Biochemist: The target is a bacterial DUF5619 domain-containing protein, possibly just one domain of it, and the binder is a nanobody.

Target sequence: MERIECLIEGYILDFEQARELGRVIAEKENDFATLVSWCDRDKGVHSPCCLKCELKGEPGWEVYGRNHEGRLRISVDSDRFVFIYS

Starting nanobody: DVQLVESGGGLVQPGGSLRLSCAASGFTFSRSTIGWFRQAPGKEREFIGAIDKDDGLPYYADSEQGRFTISRDNSKNTLYLQMNSLRPEDTAVYYCAKGRDSAGFPPEPDGFDYWGQGTLVTVSS

Predicted starting complex, target first:
Amino acid sequence: MERIECLIEGYILDFEQARELGRVIAEKENDFATLVSWCDRDKGVHSPCCLKCELKGEPGWEVYGRNHEGRLRISVDSDRFVFIYS
Amino acid sequence: DVQLVESGGGLVQPGGSLRLSCAASGFTFSRSTIGWFRQAPGKEREFIGAIDKDDGLPYYADSEQGRFTISRDNSKNTLYLQMNSLRPEDTAVYYCAKGRDSAGFPPEPDGFDYWGQGTLVTVSS
Repeated sequence: MERIECLIEGYILDFEQARELGRVIAEKENDFATLVSWCDRDKGVHSPCCLKCELKGEPGWEVYGRNHEGRLRISVDSDRFVFIYS
Repeated sequence: DVQLVESGGGLVQPGGSLRLSCAASGFTFSRSTIGWFRQAPGKEREFIGAIDKDDGLPYYADSEQGRFTISRDNSKNTLYLQMNSLRPEDTAVYYCAKGRDSAGFPPEPDGFDYWGQGTLVTVSS
């Protein structure tokens, strides 16, 4: 899985801004990029749920993304937000 | 008038499954954040997850263990909560809630302005 790190200086993105940034990057890499999984550490939420994906020390959304054709992992501000695209 | 009516609660054995429904009216369902909370006896209301108004995808509290799945049917203005592998600690009143139009992406109760009456789920042998 390809990994991209976005570190933003001088501004604090919210989730919607980070998602839009991730979408723009992903669509440049693949015209048909589809968001597979993500997390927001500030709000303590993620997508999707996956009981069968859970591994010790690894979040279910990370495992789900990897196991469901995730090809691009976009981290915003040191995993403050993470978006996994196919 | 905004109305949210939960149904599908009841008594279920540990390890069982249950699907809750939330019939919605009085607002544009497909363009609204709508989600599920629960409140166990003696506890604060706990966010389970919601469908986001902007991308239409479900999202879940990090404490959620992957046993619950949120979906919706826009043709029926109905939100669902599929609960699997139920445990006694899942016993609670389950609430459907509509997010404030001005709130972006809230897991907190203050981000939701309309609530259903709740439906009781009891998990016991």

What does the site look like?

Structural biologist: It spans the target's helical residues F15, E16 and R19, W38 on a strand, and a stretch of strand and loop from K43 to C49. Numbering is sequential along each chain, with no antibody scheme. All structures here are predicted, and the binding outcomes are computed from them rather than measured.

In the nanobody's framework, Y60 and D62 make backbone hydrogen bonds with target H46 and G44, while F47 rests on target V45. In CDR2, D52 and D55 form salt bridges with target R19, and Y59 lies against target W38 and V45. CDR3 adds nonpolar contacts through F105 and P107.

Biochemist: Following P58A+F105V, how does the binder compare with the start?

Structural biologist: It is predicted to bind worse. Originally, the backbone of binder P58 hydrogen-bonds to target S47, and the F105 ring covers target F15, W38 and V45. Valine may fill that patch less well in this setting, but the variant has no reliable placement to show it. The start remains the working design.

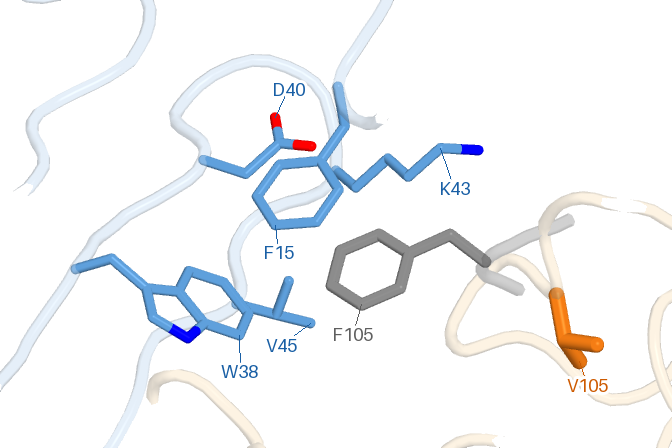
F105V laid onto the earlier pose, with the old side chain gray, the new one orange, and target residues including F15, W38 and V45 blue. Only one of the repeated predictions is pictured each time, with dashes for its possible hydrogen bonds; some don't hold up in repeat predictions, and the text doesn't count them.

Biochemist: Would you tag P58A+P107S better, worse or a tie?

Structural biologist: A predicted tie, so neither substitution stays. Binder A58 keeps the bond to target S47, as suits a backbone contact. S107 only grazes target K43 and V45, where proline packed. Perhaps in compensation, binder G104 gains a backbone hydrogen bond to target K43, and binder Y60 settles against target H46.

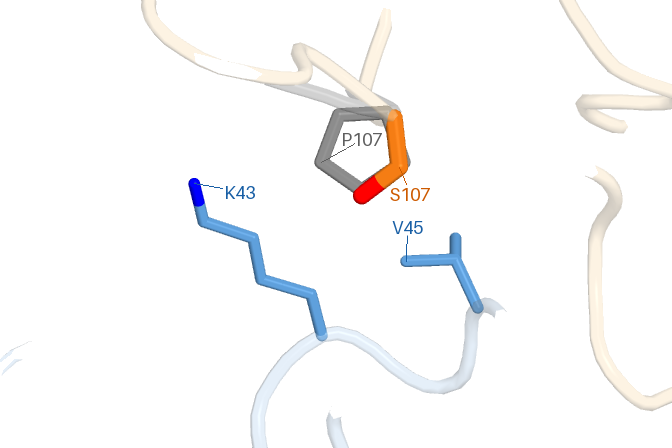
P107S beside target K43 and V45.

Biochemist: True or false: L57I+F105Y makes it a weaker binder.

Structural biologist: False, it is predicted to become stronger. Binder I57 brushes target S47, whereas leucine had no stable contact. Y105 keeps target F15 but trades W38 and V45 for R19, whose polar surroundings may suit a hydroxyl. Binder P107 loses its packing against target V45. Either substitution could supply the gain, and both enter the working design.

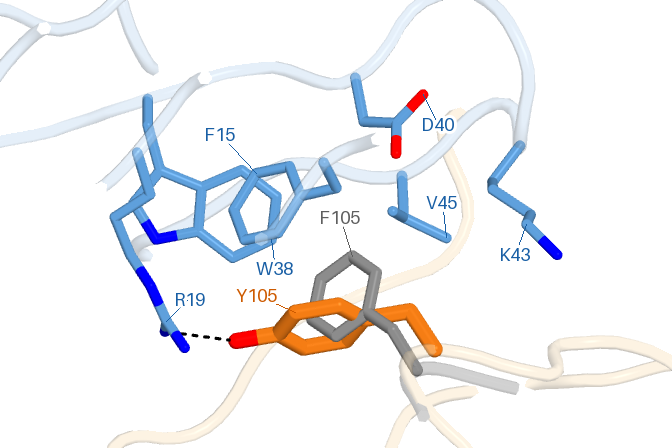
F105Y among target F15, R19, W38 and V45.

Biochemist: What does I57L+P107S do to the interaction?

Structural biologist: It loosens the modelled interaction. Restoring leucine removes the light touch on target S47. Binder S107 hydrogen-bonds to the backbone of target K43, where proline now had no steady partner, and binder G104 also bonds to K43. Those added bonds don't explain the decline, which hints that isoleucine matters. The working design keeps I57 and P107.

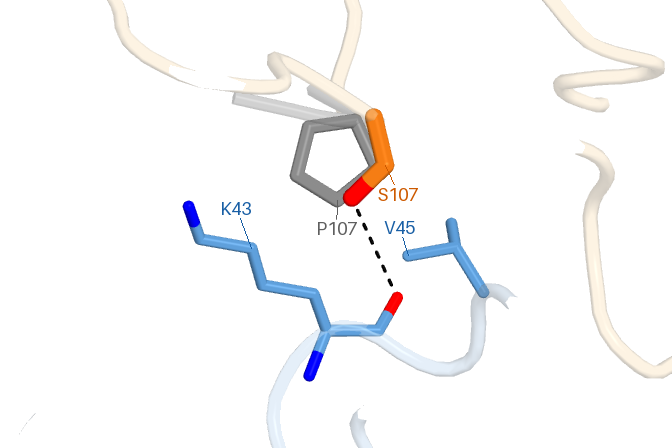
P107S with target K43 and V45.

Biochemist: How does binding compare after I57P+Y59F?

Structural biologist: It is predicted to be far worse than the working design's, with no dependable pose. Binder I57 had skimmed target S47, and Y59 had packed against target W38 and V45. Proline restricts the backbone and phenylalanine lacks the hydroxyl, so either might unsettle CDR2.

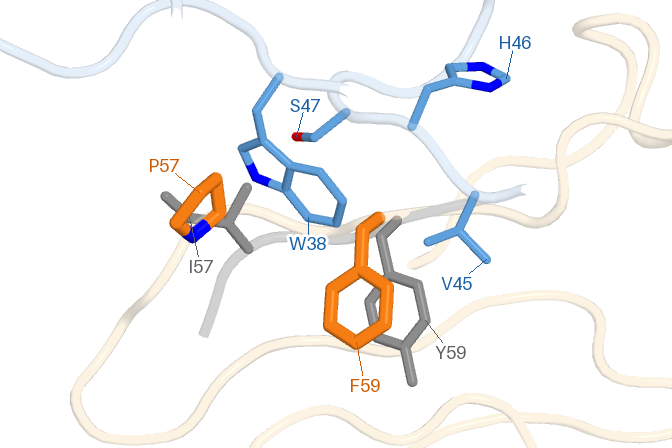
I57P+Y59F near target W38, V45, H46 and S47.

Biochemist: Better, worse or tie for P58Q+Y59H?

Structural biologist: Far worse, by prediction, and the binder cannot be placed with confidence. Histidine offers target W38 and V45 a smaller, more polar ring. Glutamine could in principle keep the backbone bond to target S47, but gives up proline's rigidity.

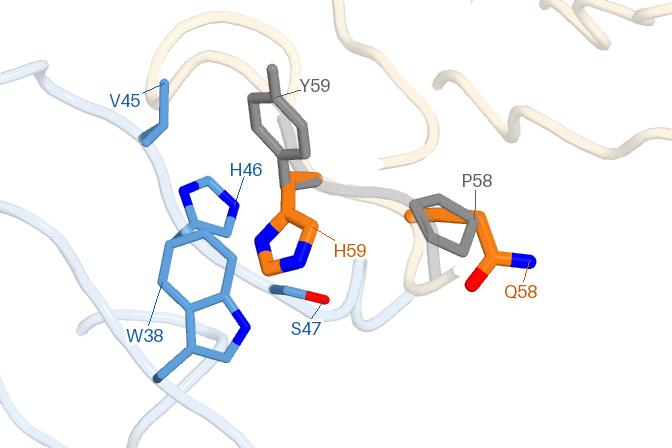
P58Q+Y59H laid onto the earlier pose beside target W38, V45 and S47.

Biochemist: True or false: D54K+P58N weakens binding.

Structural biologist: True, predicted binding weakens. Binder D54 sits near the like-charged target E16, but in the working design it also forms a salt bridge with target R19. Lysine loses that bridge and puts a positive charge beside the arginine. Binder N58 preserves the backbone bond to target S47, so the charge reversal seems the likelier cause.

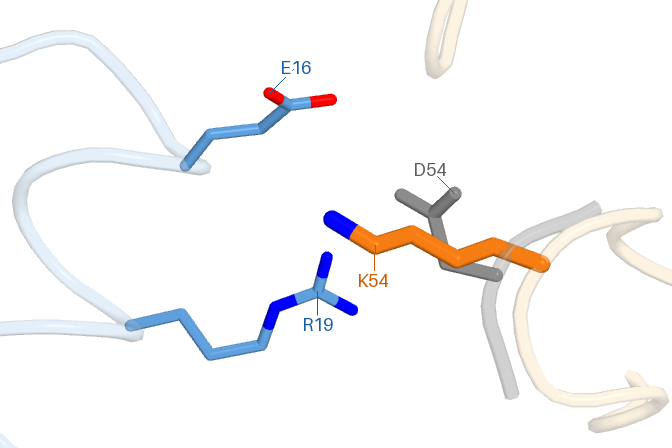
D54K near target E16 and R19.

Biochemist: Say what D54Y+P107Q does to the interaction.

Structural biologist: It loosens it greatly in the prediction, leaving no trustworthy pose. Tyrosine cannot replace aspartate's charge pairing with target R19. Binder P107 had no stable contact to lose, though glutamine could alter the shape of CDR3.

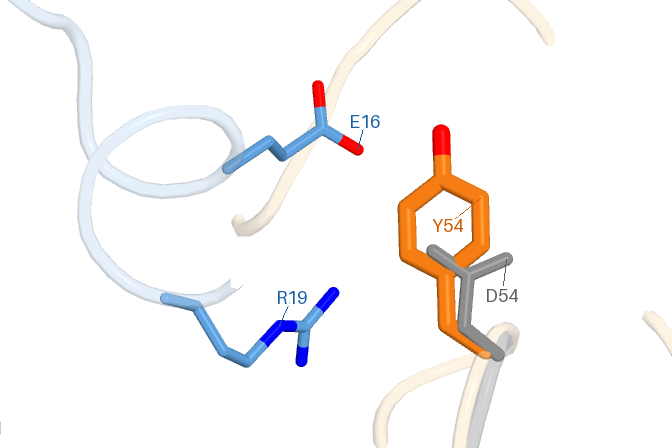
D54Y overlaid on the earlier pose with target E16 and R19.

Biochemist: Following D54Q+Y59K, how does the binder compare?

Structural biologist: It is expected to bind far worse, and its position is uncertain. Glutamine removes a charge facing target R19, while lysine replaces the ring against target W38 and V45 with a flexible, charged chain. Both are plausible costs.

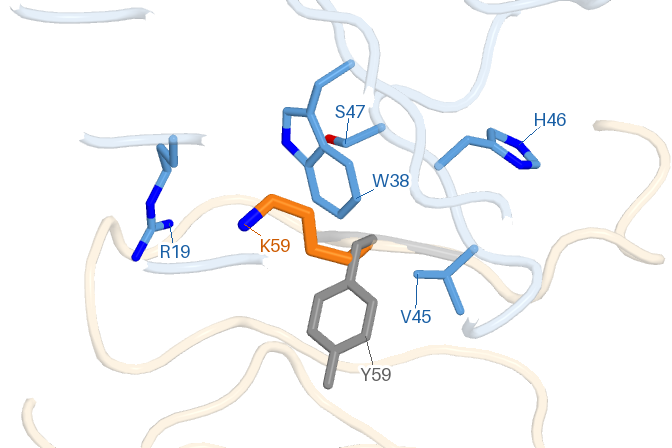
Y59K laid onto the earlier pose near target R19, W38 and V45.

Biochemist: Which tag fits Y105V+P107S: better, worse or tie?

Structural biologist: Better, by a large predicted margin. Binder Y105 lay against target F15 and R19, whereas valine meets target F15, W38 and K43. Binder S107 adds a hydrogen bond to the backbone of target K43, which proline's side chain cannot make.

Both substitutions appear in earlier trials without a gain, so context seems to matter. Perhaps compact valine lets the loop sit where serine's bond is useful. Both join I57 in the working design.

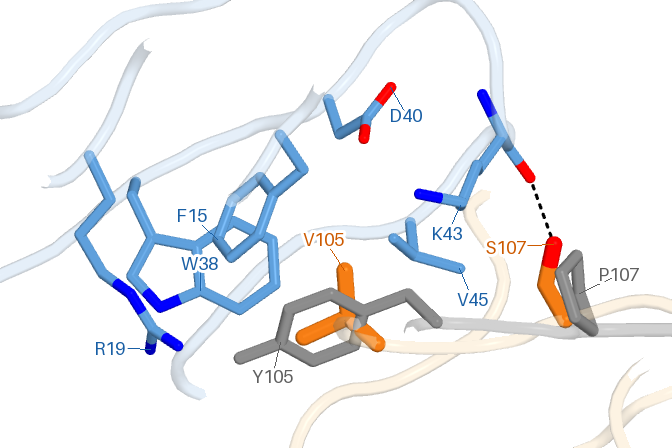
Y105V+P107S among target F15, R19, W38 and K43.

Biochemist: True or false: Y59T+G104N gives a weaker binder.

Structural biologist: True, it is predicted to be much weaker, without a reliable pose. Threonine is probably too short to cover target W38 and V45 as tyrosine did. Binder G104 bonds through its backbone to target K43 in the working design, and asparagine might disturb that geometry.

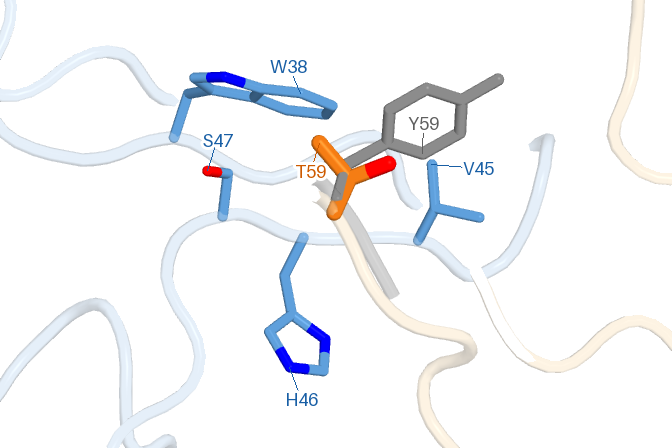
Y59T overlaid on the earlier pose beside target W38 and V45.

Biochemist: What is the effect of P58A+S107Y on the interaction?

Structural biologist: The computed interaction loosens sharply, and no clear pose emerges. Alanine kept the bond to target S47 in an earlier trial, so suspicion falls on tyrosine. Its hydroxyl sits much farther out than serine's and probably cannot make the same bond to the backbone of target K43.

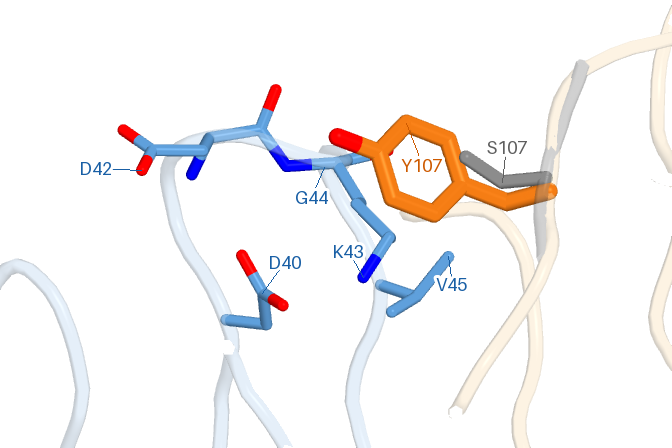
S107Y laid onto the earlier pose near target D42, K43 and G44.

Biochemist: How does D52Y+G104Y compare with the working design?

Structural biologist: It is predicted to bind comparably. Binder position 52 exchanges its salt bridge with target R19 for a hydrogen bond to target E16. Y104 retains the backbone bond to target K43 and adds packing against target D14 and E16. Gains and losses may cancel, and the working design is unchanged.

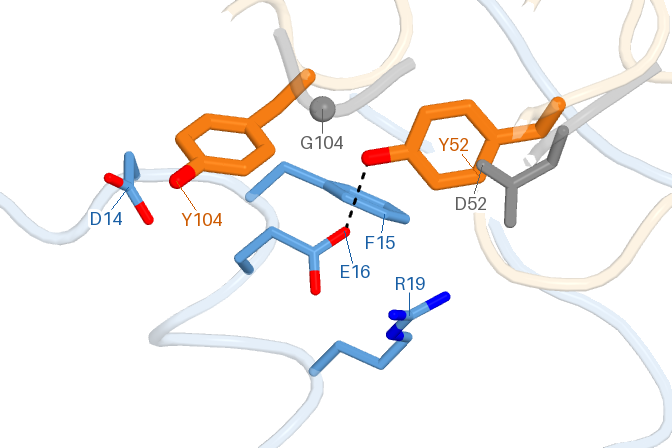
D52Y+G104Y with target D14, F15, E16 and R19.

Biochemist: Is D52W+I57H better, worse or a tie?

Structural biologist: Worse, as modelled. Binder W52 rests on target F15, but the salt bridges from both D52 and D55 to target R19 disappear. Binder H57 also loses isoleucine's glancing contact with target S47. The new packing apparently falls short of covering those losses.

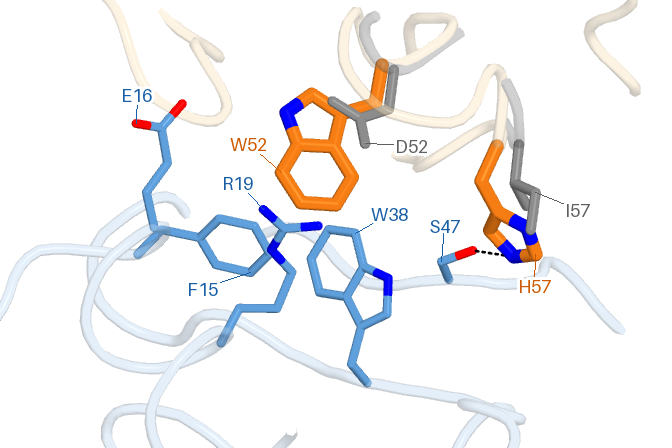
D52W+I57H near target F15, R19 and S47.

Biochemist: True or false: D54E+V105I weakens the binder.

Structural biologist: False; its predicted binding barely shifts. Binder E54 stays near target E16 but loses the bridge to R19. I105 keeps target F15 and W38 while leaving K43, and binder S107 loses its bond to that lysine. The contacts don't explain why these losses cost so little. Neither substitution is kept.

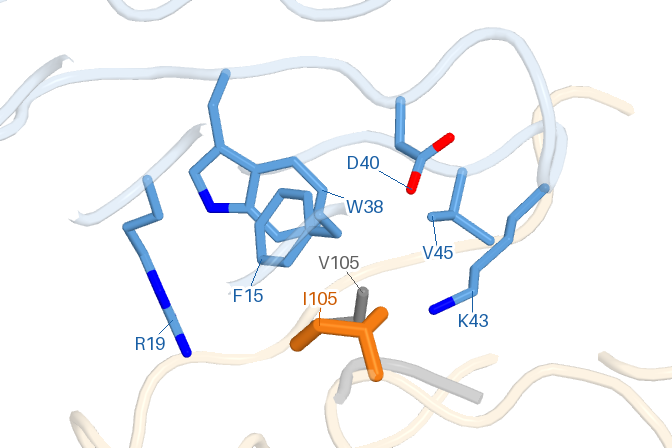
V105I beside target F15, W38 and K43.

Biochemist: What does D52Q+G104W do to the interaction?

Structural biologist: It is predicted to loosen it severely, with no convincing placement. Glutamine gives up aspartate's salt bridge to target R19, and tryptophan may disrupt the backbone bond to target K43. Tyrosines at both binder positions were tolerated, though, so lost charge or added bulk is an incomplete explanation.

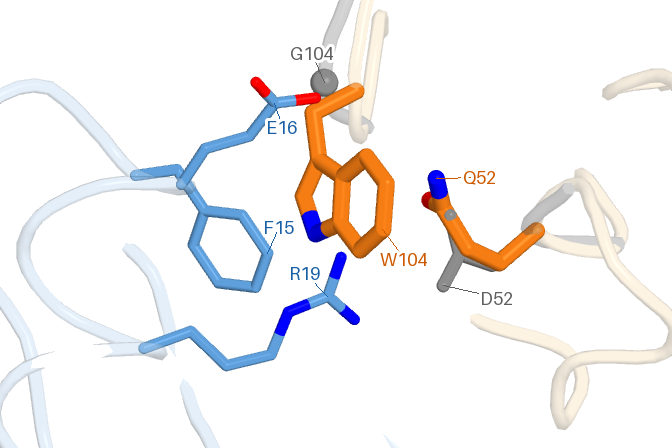
D52Q+G104W overlaid on the earlier pose with target F15, E16 and R19.

Biochemist: After Y59W+G104L, how does binding compare?

Structural biologist: It is computed to be far worse, and the new contacts are unresolved. Tryptophan is aromatic, but may not fit against target W38 and V45 as tyrosine does. Leucine could also shift the binder backbone that bonds to target K43.

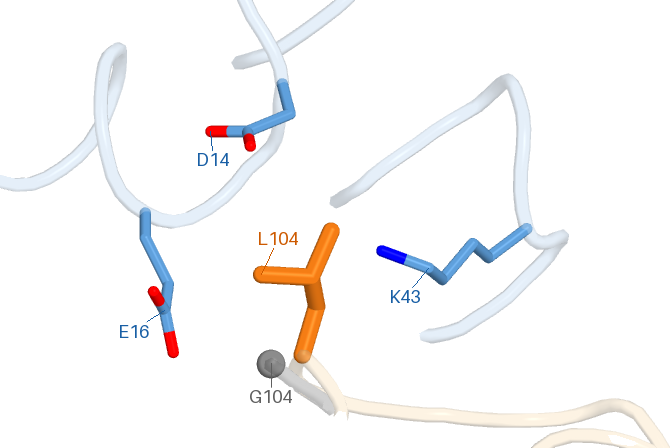
G104L laid onto the earlier pose near target D14, E16 and K43.

Biochemist: How would you tag D54K+G104E: better, worse or tie?

Structural biologist: Far worse in the prediction, with no settled pose. Lysine again reverses a charge facing target R19. Glutamate may be repelled by target D14 and E16, the acidic pair that tyrosine reached from the same position.

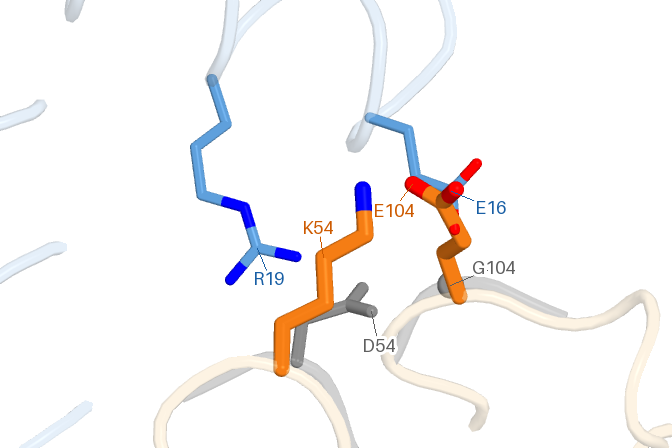
D54K+G104E overlaid on the earlier pose beside target E16 and R19.

Biochemist: Which design ranks best overall?

Structural biologist: The one carrying L57I+F105V+P107S. It is predicted to bind far better than the start, with moderate confidence in the modelled interface.

Its sequence: DVQLVESGGGLVQPGGSLRLSCAASGFTFSRSTIGWFRQAPGKEREFIGAIDKDDGIPYYADSEQGRFTISRDNSKNTLYLQMNSLRPEDTAVYYCAKGRDSAGVPSEPDGFDYWGQGTLVTVSS

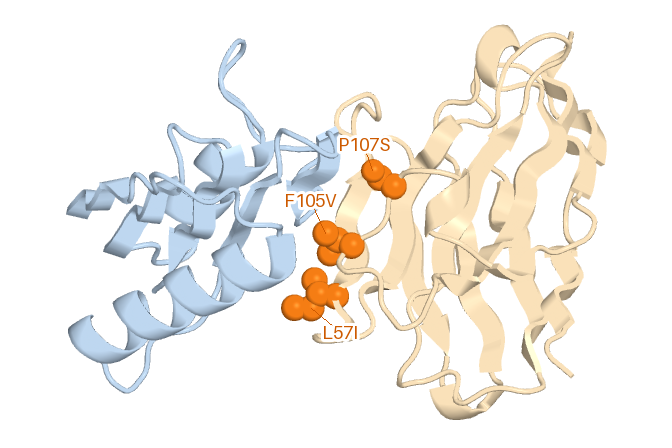
The whole final complex, with the target pale blue, the binder pale orange and the L57I+F105V+P107S side chains as orange spheres.

Biochemist: So what does this target want from a binder?

Structural biologist: The predictions favor backbone pairing of binder Y60 and D62 with target H46 and G44, alongside F47 on target V45, though no trial varies those framework residues. They favor tyrosine at binder 59 against target W38 and V45. Every replacement fares far worse, although each comes with a second substitution.

In CDR3, they favor a branched, nonpolar residue at 105 against target F15 and W38, together with serine at 107 near the backbone of target K43. In CDR2, they favor isoleucine at 57 and complementary charges, with D52, D54 and D55 around target R19, and K53 paired with target E16. Binder positions 58 and 104 make their hydrogen bonds through the backbone and accept some changes.

As far as paired substitutions can show, the things to avoid in the binder are replacing Y59, putting a positive charge at 54, placing a large side chain at 107, and losing several salt bridges to target R19 at once.